# Shaping a minibinder against a restriction enzyme domain

We start with a 70-residue minibinder that lays a beta sheet against a helix of its target and pairs its edge strand with one of the target's own. That target is a type I restriction enzyme R protein N-terminal domain-containing protein from Gammaproteobacteria.

Here is the target: MNAVGNKVFQALTRFLKQDLDLLEIDANERTITHRVAIYLQELFPEMDVDCEYNRDDHDPKEMYLPGGEGDAYDTDAQTVYPDIIVHRRKTGENLLVMEFKKTSSRVDDKKDFMKLHEFKTQLRYQYAIFVEFDVGFSSIGISRVEWVNA

And here is the starting design: PREVVVEVYVPEGVNLPEVADEAYEEARRRVGDEPANIEVTLYNERTGWPIMLVYYRADGSVATAKFPVR

Predicted structure:
Amino acid sequence: MNAVGNKVFQALTRFLKQDLDLLEIDANERTITHRVAIYLQELFPEMDVDCEYNRDDHDPKEMYLPGGEGDAYDTDAQTVYPDIIVHRRKTGENLLVMEFKKTSSRVDDKKDFMKLHEFKTQLRYQYAIFVEFDVGFSSIGISRVEWVNA
Amino acid sequence: PREVVVEVYVPEGVNLPEVADEAYEEARRRVGDEPANIEVTLYNERTGWPIMLVYYRADGSVATAKFPVR
Repeated sequence: MNAVGNKVFQALTRFLKQDLDLLEIDANERTITHRVAIYLQELFPEMDVDCEYNRDDHDPKEMYLPGGEGDAYDTDAQTVYPDIIVHRRKTGENLLVMEFKKTSSRVDDKKDFMKLHEFKTQLRYQYAIFVEFDVGFSSIGISRVEWVNA
Repeated sequence: PREVVVEVYVPEGVNLPEVADEAYEEARRRVGDEPANIEVTLYNERTGWPIMLVYYRADGSVATAKFPVR
């Protein structure tokens, strides 16, 4: 298992051990994101771990995203807000991007995977991962952990 | 509660939930009546990657993490 994969595994394990109550109550995804980011920052002490990072209003992170099914490329760049990133600010060192989803979400995850793909290709993130958390009735934990290749 | 960590390396094709429960029961026997949180992680013995984690809490709740095959 590579070093980044090992640290992601450790952060998710710590979340399950310390913050399981957040999954029991179906807490807002931002709450889950915040807790995992704390653990990631401890595991990547020389990096910047940021949640929903955008620059000031003058220099946002932007990507060209497909407008929808069958649409041509959007001609304007869009400001994007990844759930979690591990990077070095003011450099080109973009190590890890993560997107979270809860099993209670009715929103299709296709857009999450498209964003992760574009983070790797347009913003040159080395690693991209999708994590789905089990909340509610039948089980509590993590149902999916998927690394995105691009 | 006491924190207990169990790591088990398994061949492909085993019943992962059954193996995790067996590891839990062995750890429970060693702890006796002491309240404990028991973390069982199953690893693919060939690749070394984690494939399942089951966290058995002292209050009786159980959390399961499933990792995709790598």

Every structure here is computed, and every verdict on binding is a prediction drawn from a modelled interface, with nothing measured.

Look first at the target's helix. Its Phe9 meets the binder's Thr41, Pro50, Leu53 and Phe67, and its Thr13 also meets Leu53. Farther along, target Lys17 lies against binder Tyr55 and forms a salt bridge with binder Glu39, while target Leu20 touches binder Ala63.

On the binder's fourth strand, Thr64 and Lys66 make backbone hydrogen bonds with the target around Ile140 and Ile142, and Ala65 rests on Ile142. Binder Phe67 and Pro68 cover target Val145, Arg70 reaches target Trp147, and Trp49 and Pro50 touch target Met1.

Each trial makes one swap in the best design so far, which we call the parent.

## Trial 1: Phe67 to Arg

The Phe67 to Arg variant behaves, in prediction, as a badly compromised binder. The old ring lies against target Phe9 and Val145, linking helix and strand. With arginine, no reliable pose emerges. The likely trouble is that a charged group now sits on a greasy patch, where it would shed water with little in return.

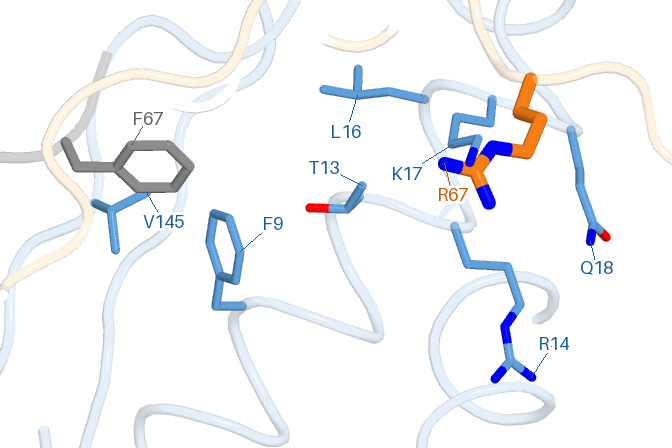
Phe67 to Arg laid onto the parent's pose near target Phe9, Thr13 and Val145, with the old side chain gray, the new one orange and target residues blue. In every panel, a dashed line is a polar contact in that particular model; only those that persist from model to model count as bonds in the text.

## Trial 2: Leu53 to Ala

We try Leu53 to Ala, and modelled binding drops steeply. Leucine reaches from the third strand to target Phe9 and Thr13. With alanine, the complex has no trustworthy arrangement, which suggests that a lone methyl leaves too much of this space empty.

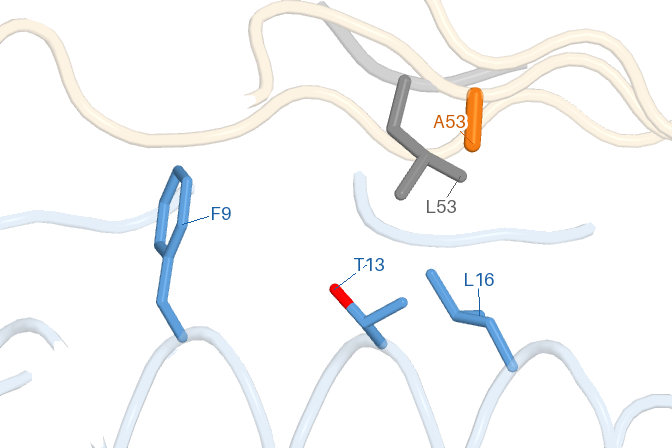
Leu53 to Ala, with target Phe9, Thr13 and Leu16.

## Trial 3: Pro50 to Met

Basically, Pro50 to Met leaves predicted binding where it was. This loop proline touches target Met1 and Phe9, and methionine keeps only Phe9. Another sizeable nonpolar side chain can apparently do the job, but without a gain we keep the parent.

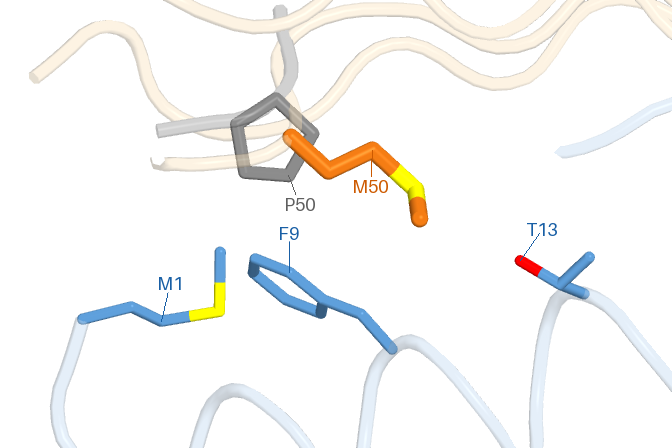
Pro50 to Met, with target Met1, Phe9 and Thr13.

## Trial 4: Leu53 to Gln

In terms of predicted binding, Leu53 to Gln is a step backward. Glutamine trades leucine's packing against target Phe9 and Thr13 for a hydrogen bond to Thr13. It costs less than alanine did, so bulk probably helps, but a polar contact seems a poor replacement for a hydrophobic fit.

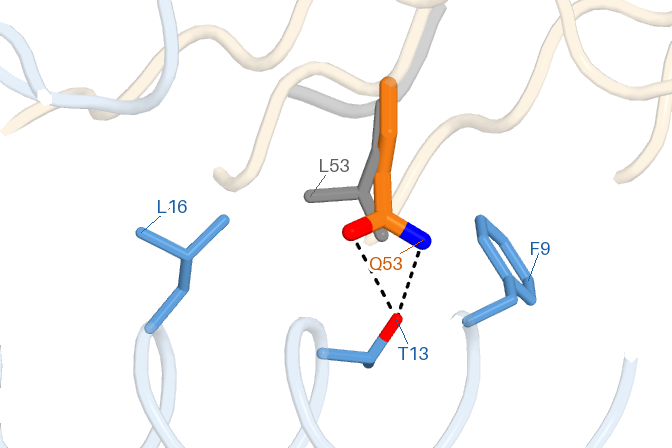
Leu53 to Gln, with target Phe9, Thr13 and Leu16.

## Trial 5: Glu39 to Tyr

Set against the target, the Glu39 to Tyr variant shows a loss in predicted affinity. Glutamate, on the second strand, pairs its negative charge with target Lys17. Neutral tyrosine cannot form that salt bridge, and the model is left unsure where the binder sits.

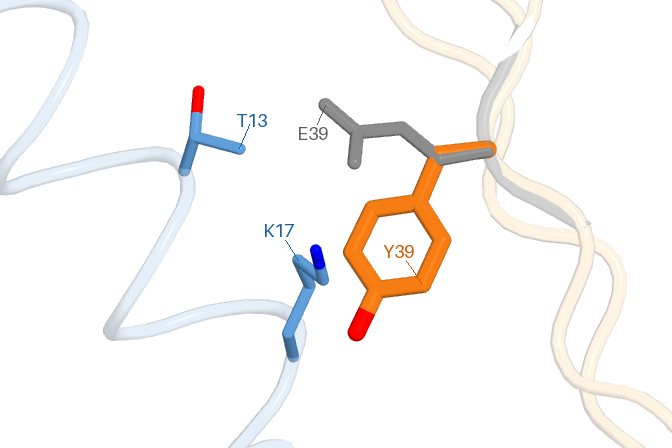
Glu39 to Tyr laid onto the parent's pose, with target Thr13 and Lys17.

## Trial 6: Glu39 to Lys

The Glu39 to Lys variant comes out of the model as a weaker binder. The salt bridge is gone, and the binder takes a different pose, with the new lysine hydrogen bonding to the backbone of target Lys17. Two positive side chains would plausibly avoid each other in the old arrangement.

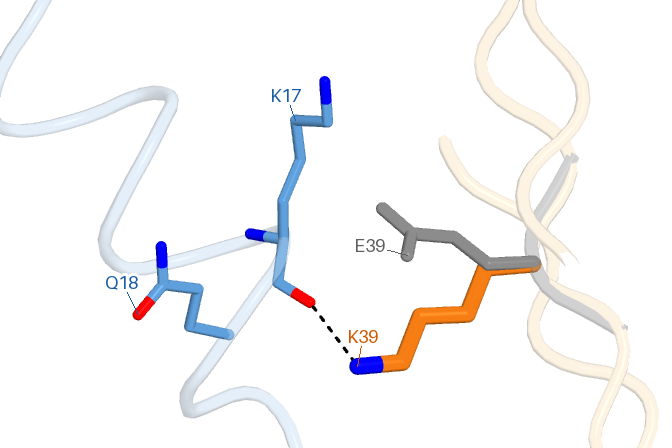
Glu39 to Lys, with the parent laid onto the new pose beside target Lys17 and Gln18.

## Trial 7: Tyr24 to Arg

We try Tyr24 to Arg, and modelled binding rises. Position 24 is on the binder's first helix, where neither side chain holds a contact with the target. Elsewhere, binder Trp49 now also lies against target Asn2 and Gly5. The effect looks indirect, and the contacts do not tell us how it travels. Arg24 goes forward in the new parent.

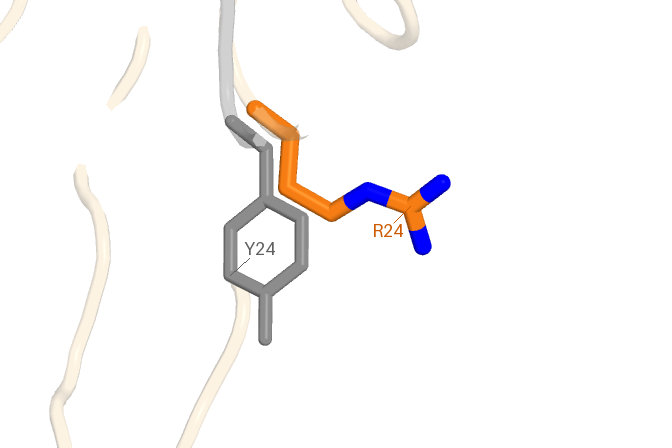
Tyr24 to Arg, with no target residue close enough to draw.

## Trial 8: Glu39 to Tyr, with Arg24 in place

Basically, Glu39 to Tyr pushes this parent's predicted binding far downward. Tyrosine leans on target Lys17 but makes no salt bridge. Binder Trp49 also loses target Gly5, Leu53 loses target Phe9, and Lys66 loses its backbone bond to target Ile142. The charge pair may help hold the whole sheet in position.

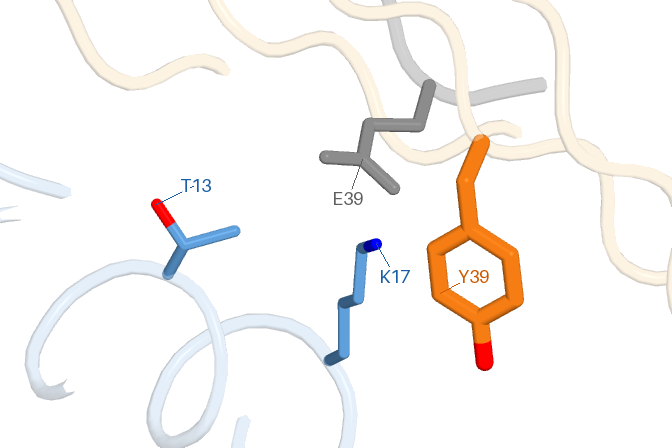
Glu39 to Tyr, with target Thr13 and Lys17.

## Trial 9: Pro50 to Ala

For modelled binding, Pro50 to Ala is a step down from the parent. Alanine keeps target Phe9 but loses Met1, and neighbouring Trp49 lets go of target Asn2. Remember that methionine also lost Met1, without a penalty, so that contact alone is an unlikely explanation. Alanine may simply offer too little nonpolar surface to support this loop.

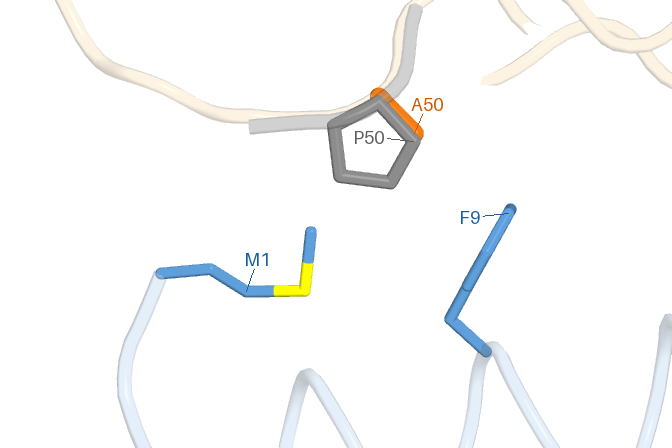
Pro50 to Ala, with target Met1 and Phe9.

## Trial 10: Lys66 to Leu

Set against the target, the Lys66 to Leu variant shows essentially no change in predicted affinity. Both residues hydrogen bond to target Ile142 through the backbone, which probably explains why such different side chains serve equally. The parent keeps its lysine.

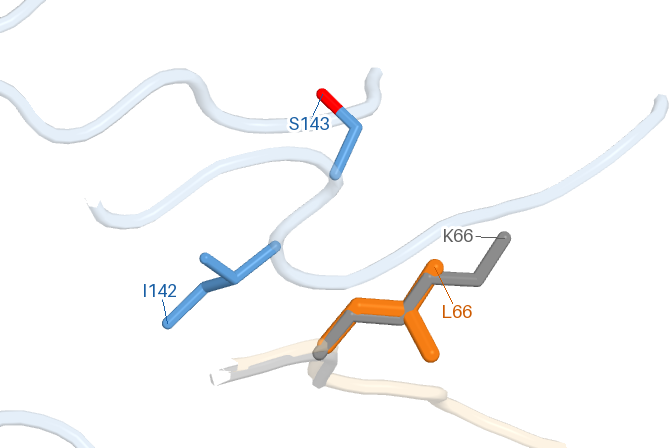
Lys66 to Leu, with target Ile142 and Ser143.

## Trial 11: Tyr55 to Ala

The Tyr55 to Ala variant behaves as a poorer binder in the model. The third-strand ring lies along target Lys17, whereas alanine only grazes target Leu20, and the pose shifts. Binder Leu53 picks up Lys17, and Trp49 exchanges target Asn2 and Gly5 for Asn6 and Phe9, while Thr41 loses Phe9. The ring seems to brace the binder against the lysine's hydrocarbon stem.

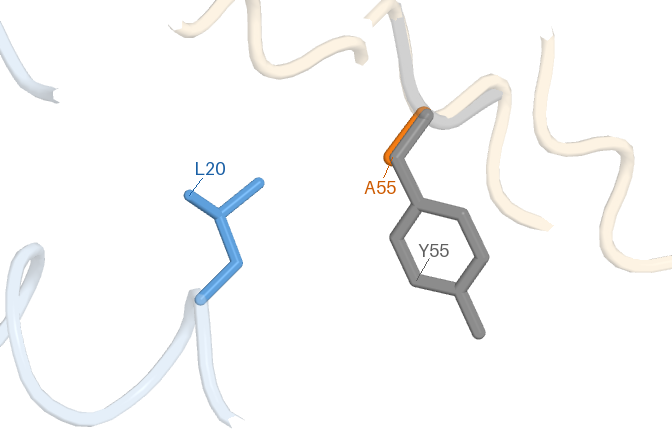
Tyr55 to Ala, with the parent laid onto the new pose beside target Leu20.

## Trial 12: Glu39 to Leu

We try Glu39 to Leu, and computed binding falls sharply. Leucine touches target Lys17 without pairing with its charge. The binder slides, bringing Leu53 to target Leu16 but pulling Thr41 off target Phe9 and Trp49 off target Asn2 and Gly5. Aromatic, positive and aliphatic replacements have all fared worse, pointing to the negative charge as what matters.

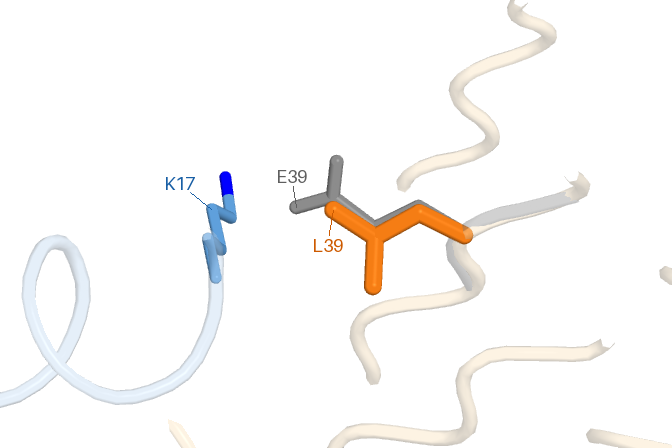
Glu39 to Leu, with the parent laid onto the new pose beside target Lys17.

## Trial 13: Ala65 to Val

Basically, Ala65 to Val sends predicted binding a long way down. Alanine sits against target Ile142, while valine meets target Leu16, Leu20 and Ile140 in a shifted pose. That sounds like good packing, but binder Thr41 loses target Phe9, and Trp49 loses target Asn2 and Gly5. The branched side chain probably acts as a wedge where there is room only for a methyl.

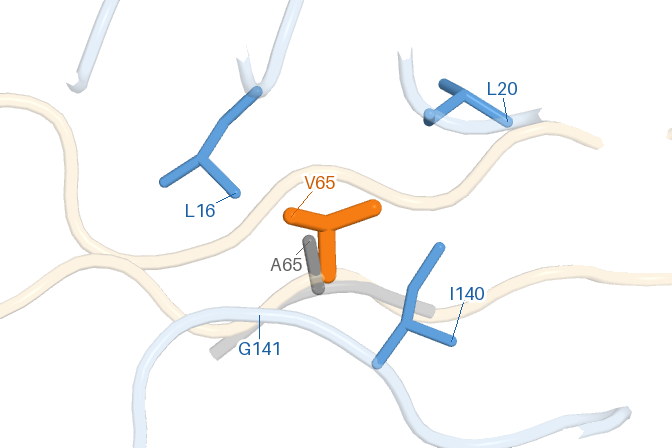
Ala65 to Val, with the parent laid onto the new pose beside target Leu16, Leu20, Ile140 and Gly141.

## Trial 14: Arg70 to Tyr

In terms of expected binding, Arg70 to Tyr is neither a gain nor a loss. The terminal arginine touched target Trp147 in the starting design, but has no lasting contact in this parent, and tyrosine finds none either. The chain end may be too mobile to matter much, and arginine stays.

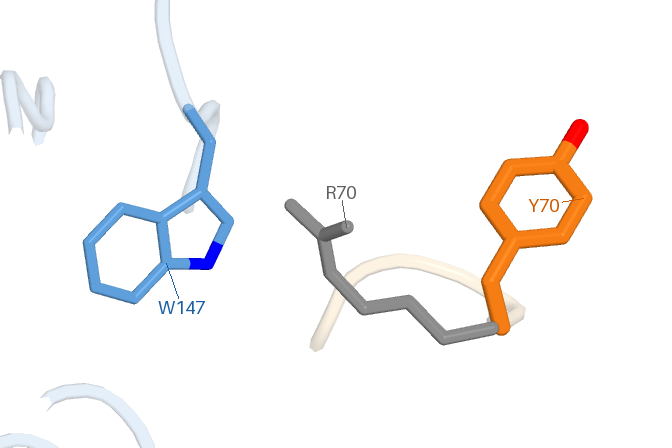
Arg70 to Tyr, with target Trp147.

## Trial 15: Thr47 to Gln

Set against the target, the Thr47 to Gln variant loses predicted affinity. This loop threonine only brushes target Met1, and glutamine makes no persistent contact. Nearby, binder Trp49 comes away from target Asn2 and Gly5, so threonine may help shape the loop that presents the tryptophan.

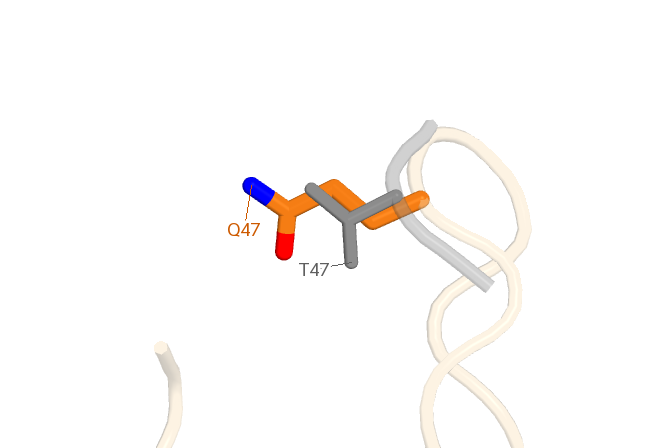
Thr47 to Gln, with no target residue close enough to draw.

## Trial 16: Ser61 to Thr

The Ser61 to Thr variant behaves, in prediction, as an improved binder. On the fourth strand, serine just skims target Glu24, while threonine lightly touches target Leu20 and Ile140 as well. It keeps the hydroxyl, adds a methyl and generally favors strands, any of which could suit this partly polar edge. Thr61 joins Arg24 in the parent.

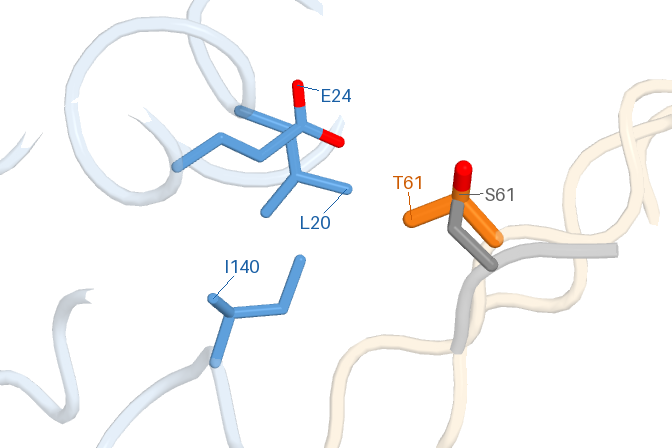
Ser61 to Thr, with target Leu20, Glu24 and Ile140.

## Trial 17: Glu3 to Leu

We try Glu3 to Leu, and modelled binding drops a long way. The first-strand glutamate has only a glancing contact with target Lys17, and leucine has no regular partner. Binder Arg70 also loses target Trp147, which it touches in this parent. These small changes hardly explain so large a fall, though removing negative charge near Lys17 may contribute.

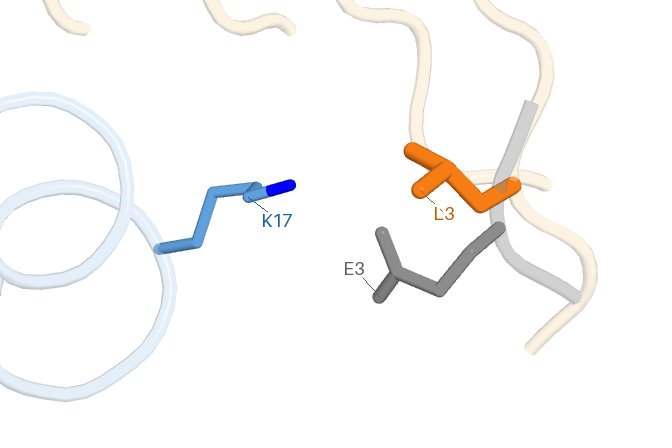
Glu3 to Leu, with target Lys17.

## Trial 18: Tyr56 to Trp

Basically, Tyr56 to Trp pushes predicted binding upward. Neither ring, here on the third strand, keeps a contact with the target, yet binder Trp49 gains target Trp147. The larger ring might adjust the binder's own packing, but the contacts leave the cause open. We carry Trp56 forward.

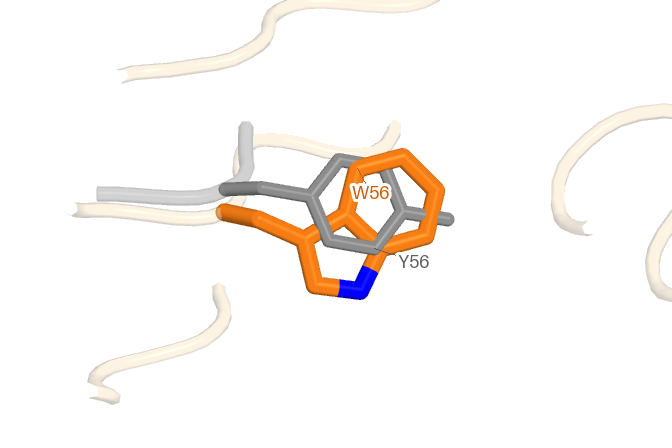
Tyr56 to Trp, with no target residue close enough to draw.

## What this target wants

The best design combines Tyr24 to Arg, Ser61 to Thr and Tyr56 to Trp. It is predicted to bind far better than the start, with a confidently modelled interface.

Its sequence is: PREVVVEVYVPEGVNLPEVADEAREEARRRVGDEPANIEVTLYNERTGWPIMLVYWRADGTVATAKFPVR

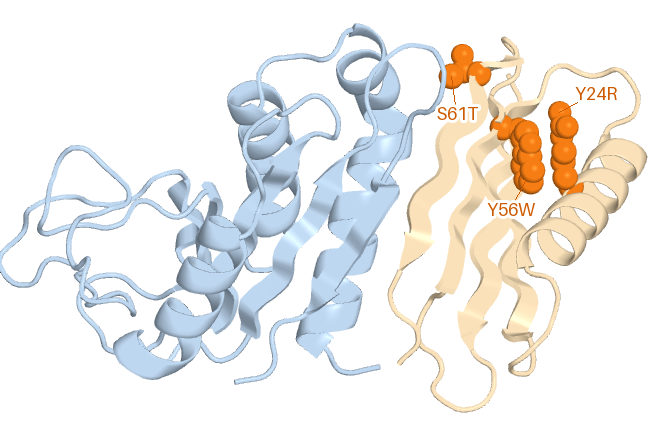
The final complex, with the target pale blue, the binder pale orange and the side chains that differ from the start as orange spheres.

The predictions favor keeping the hydrophobic centre, with binder Leu53 on target Phe9 and Thr13, and binder Phe67 on target Phe9 and Val145. Binder position 50 does well with proline or methionine. Target Lys17 is best met by the negative charge of binder Glu39 and the ring of Tyr55, with Glu3 retained nearby.

Along the paired strands, the predictions favor intact backbone bonds from binder positions 64 and 66, a small alanine at 65, and threonine at 61, which hydrogen bonds to target Glu24 in the final model. Positions 66 and 70 tolerate the swaps tried. Binder Trp49 ends up against target Met1, Asn2, Gly5 and Trp147, a fit that appears to benefit indirectly from binder Arg24, Thr47 and Trp56.

What the predictions tell us to avoid is putting charge or polarity into the hydrophobic centre, shrinking binder positions 50, 53 or 55 to alanine, adding bulk at 65, and removing the glutamates near target Lys17.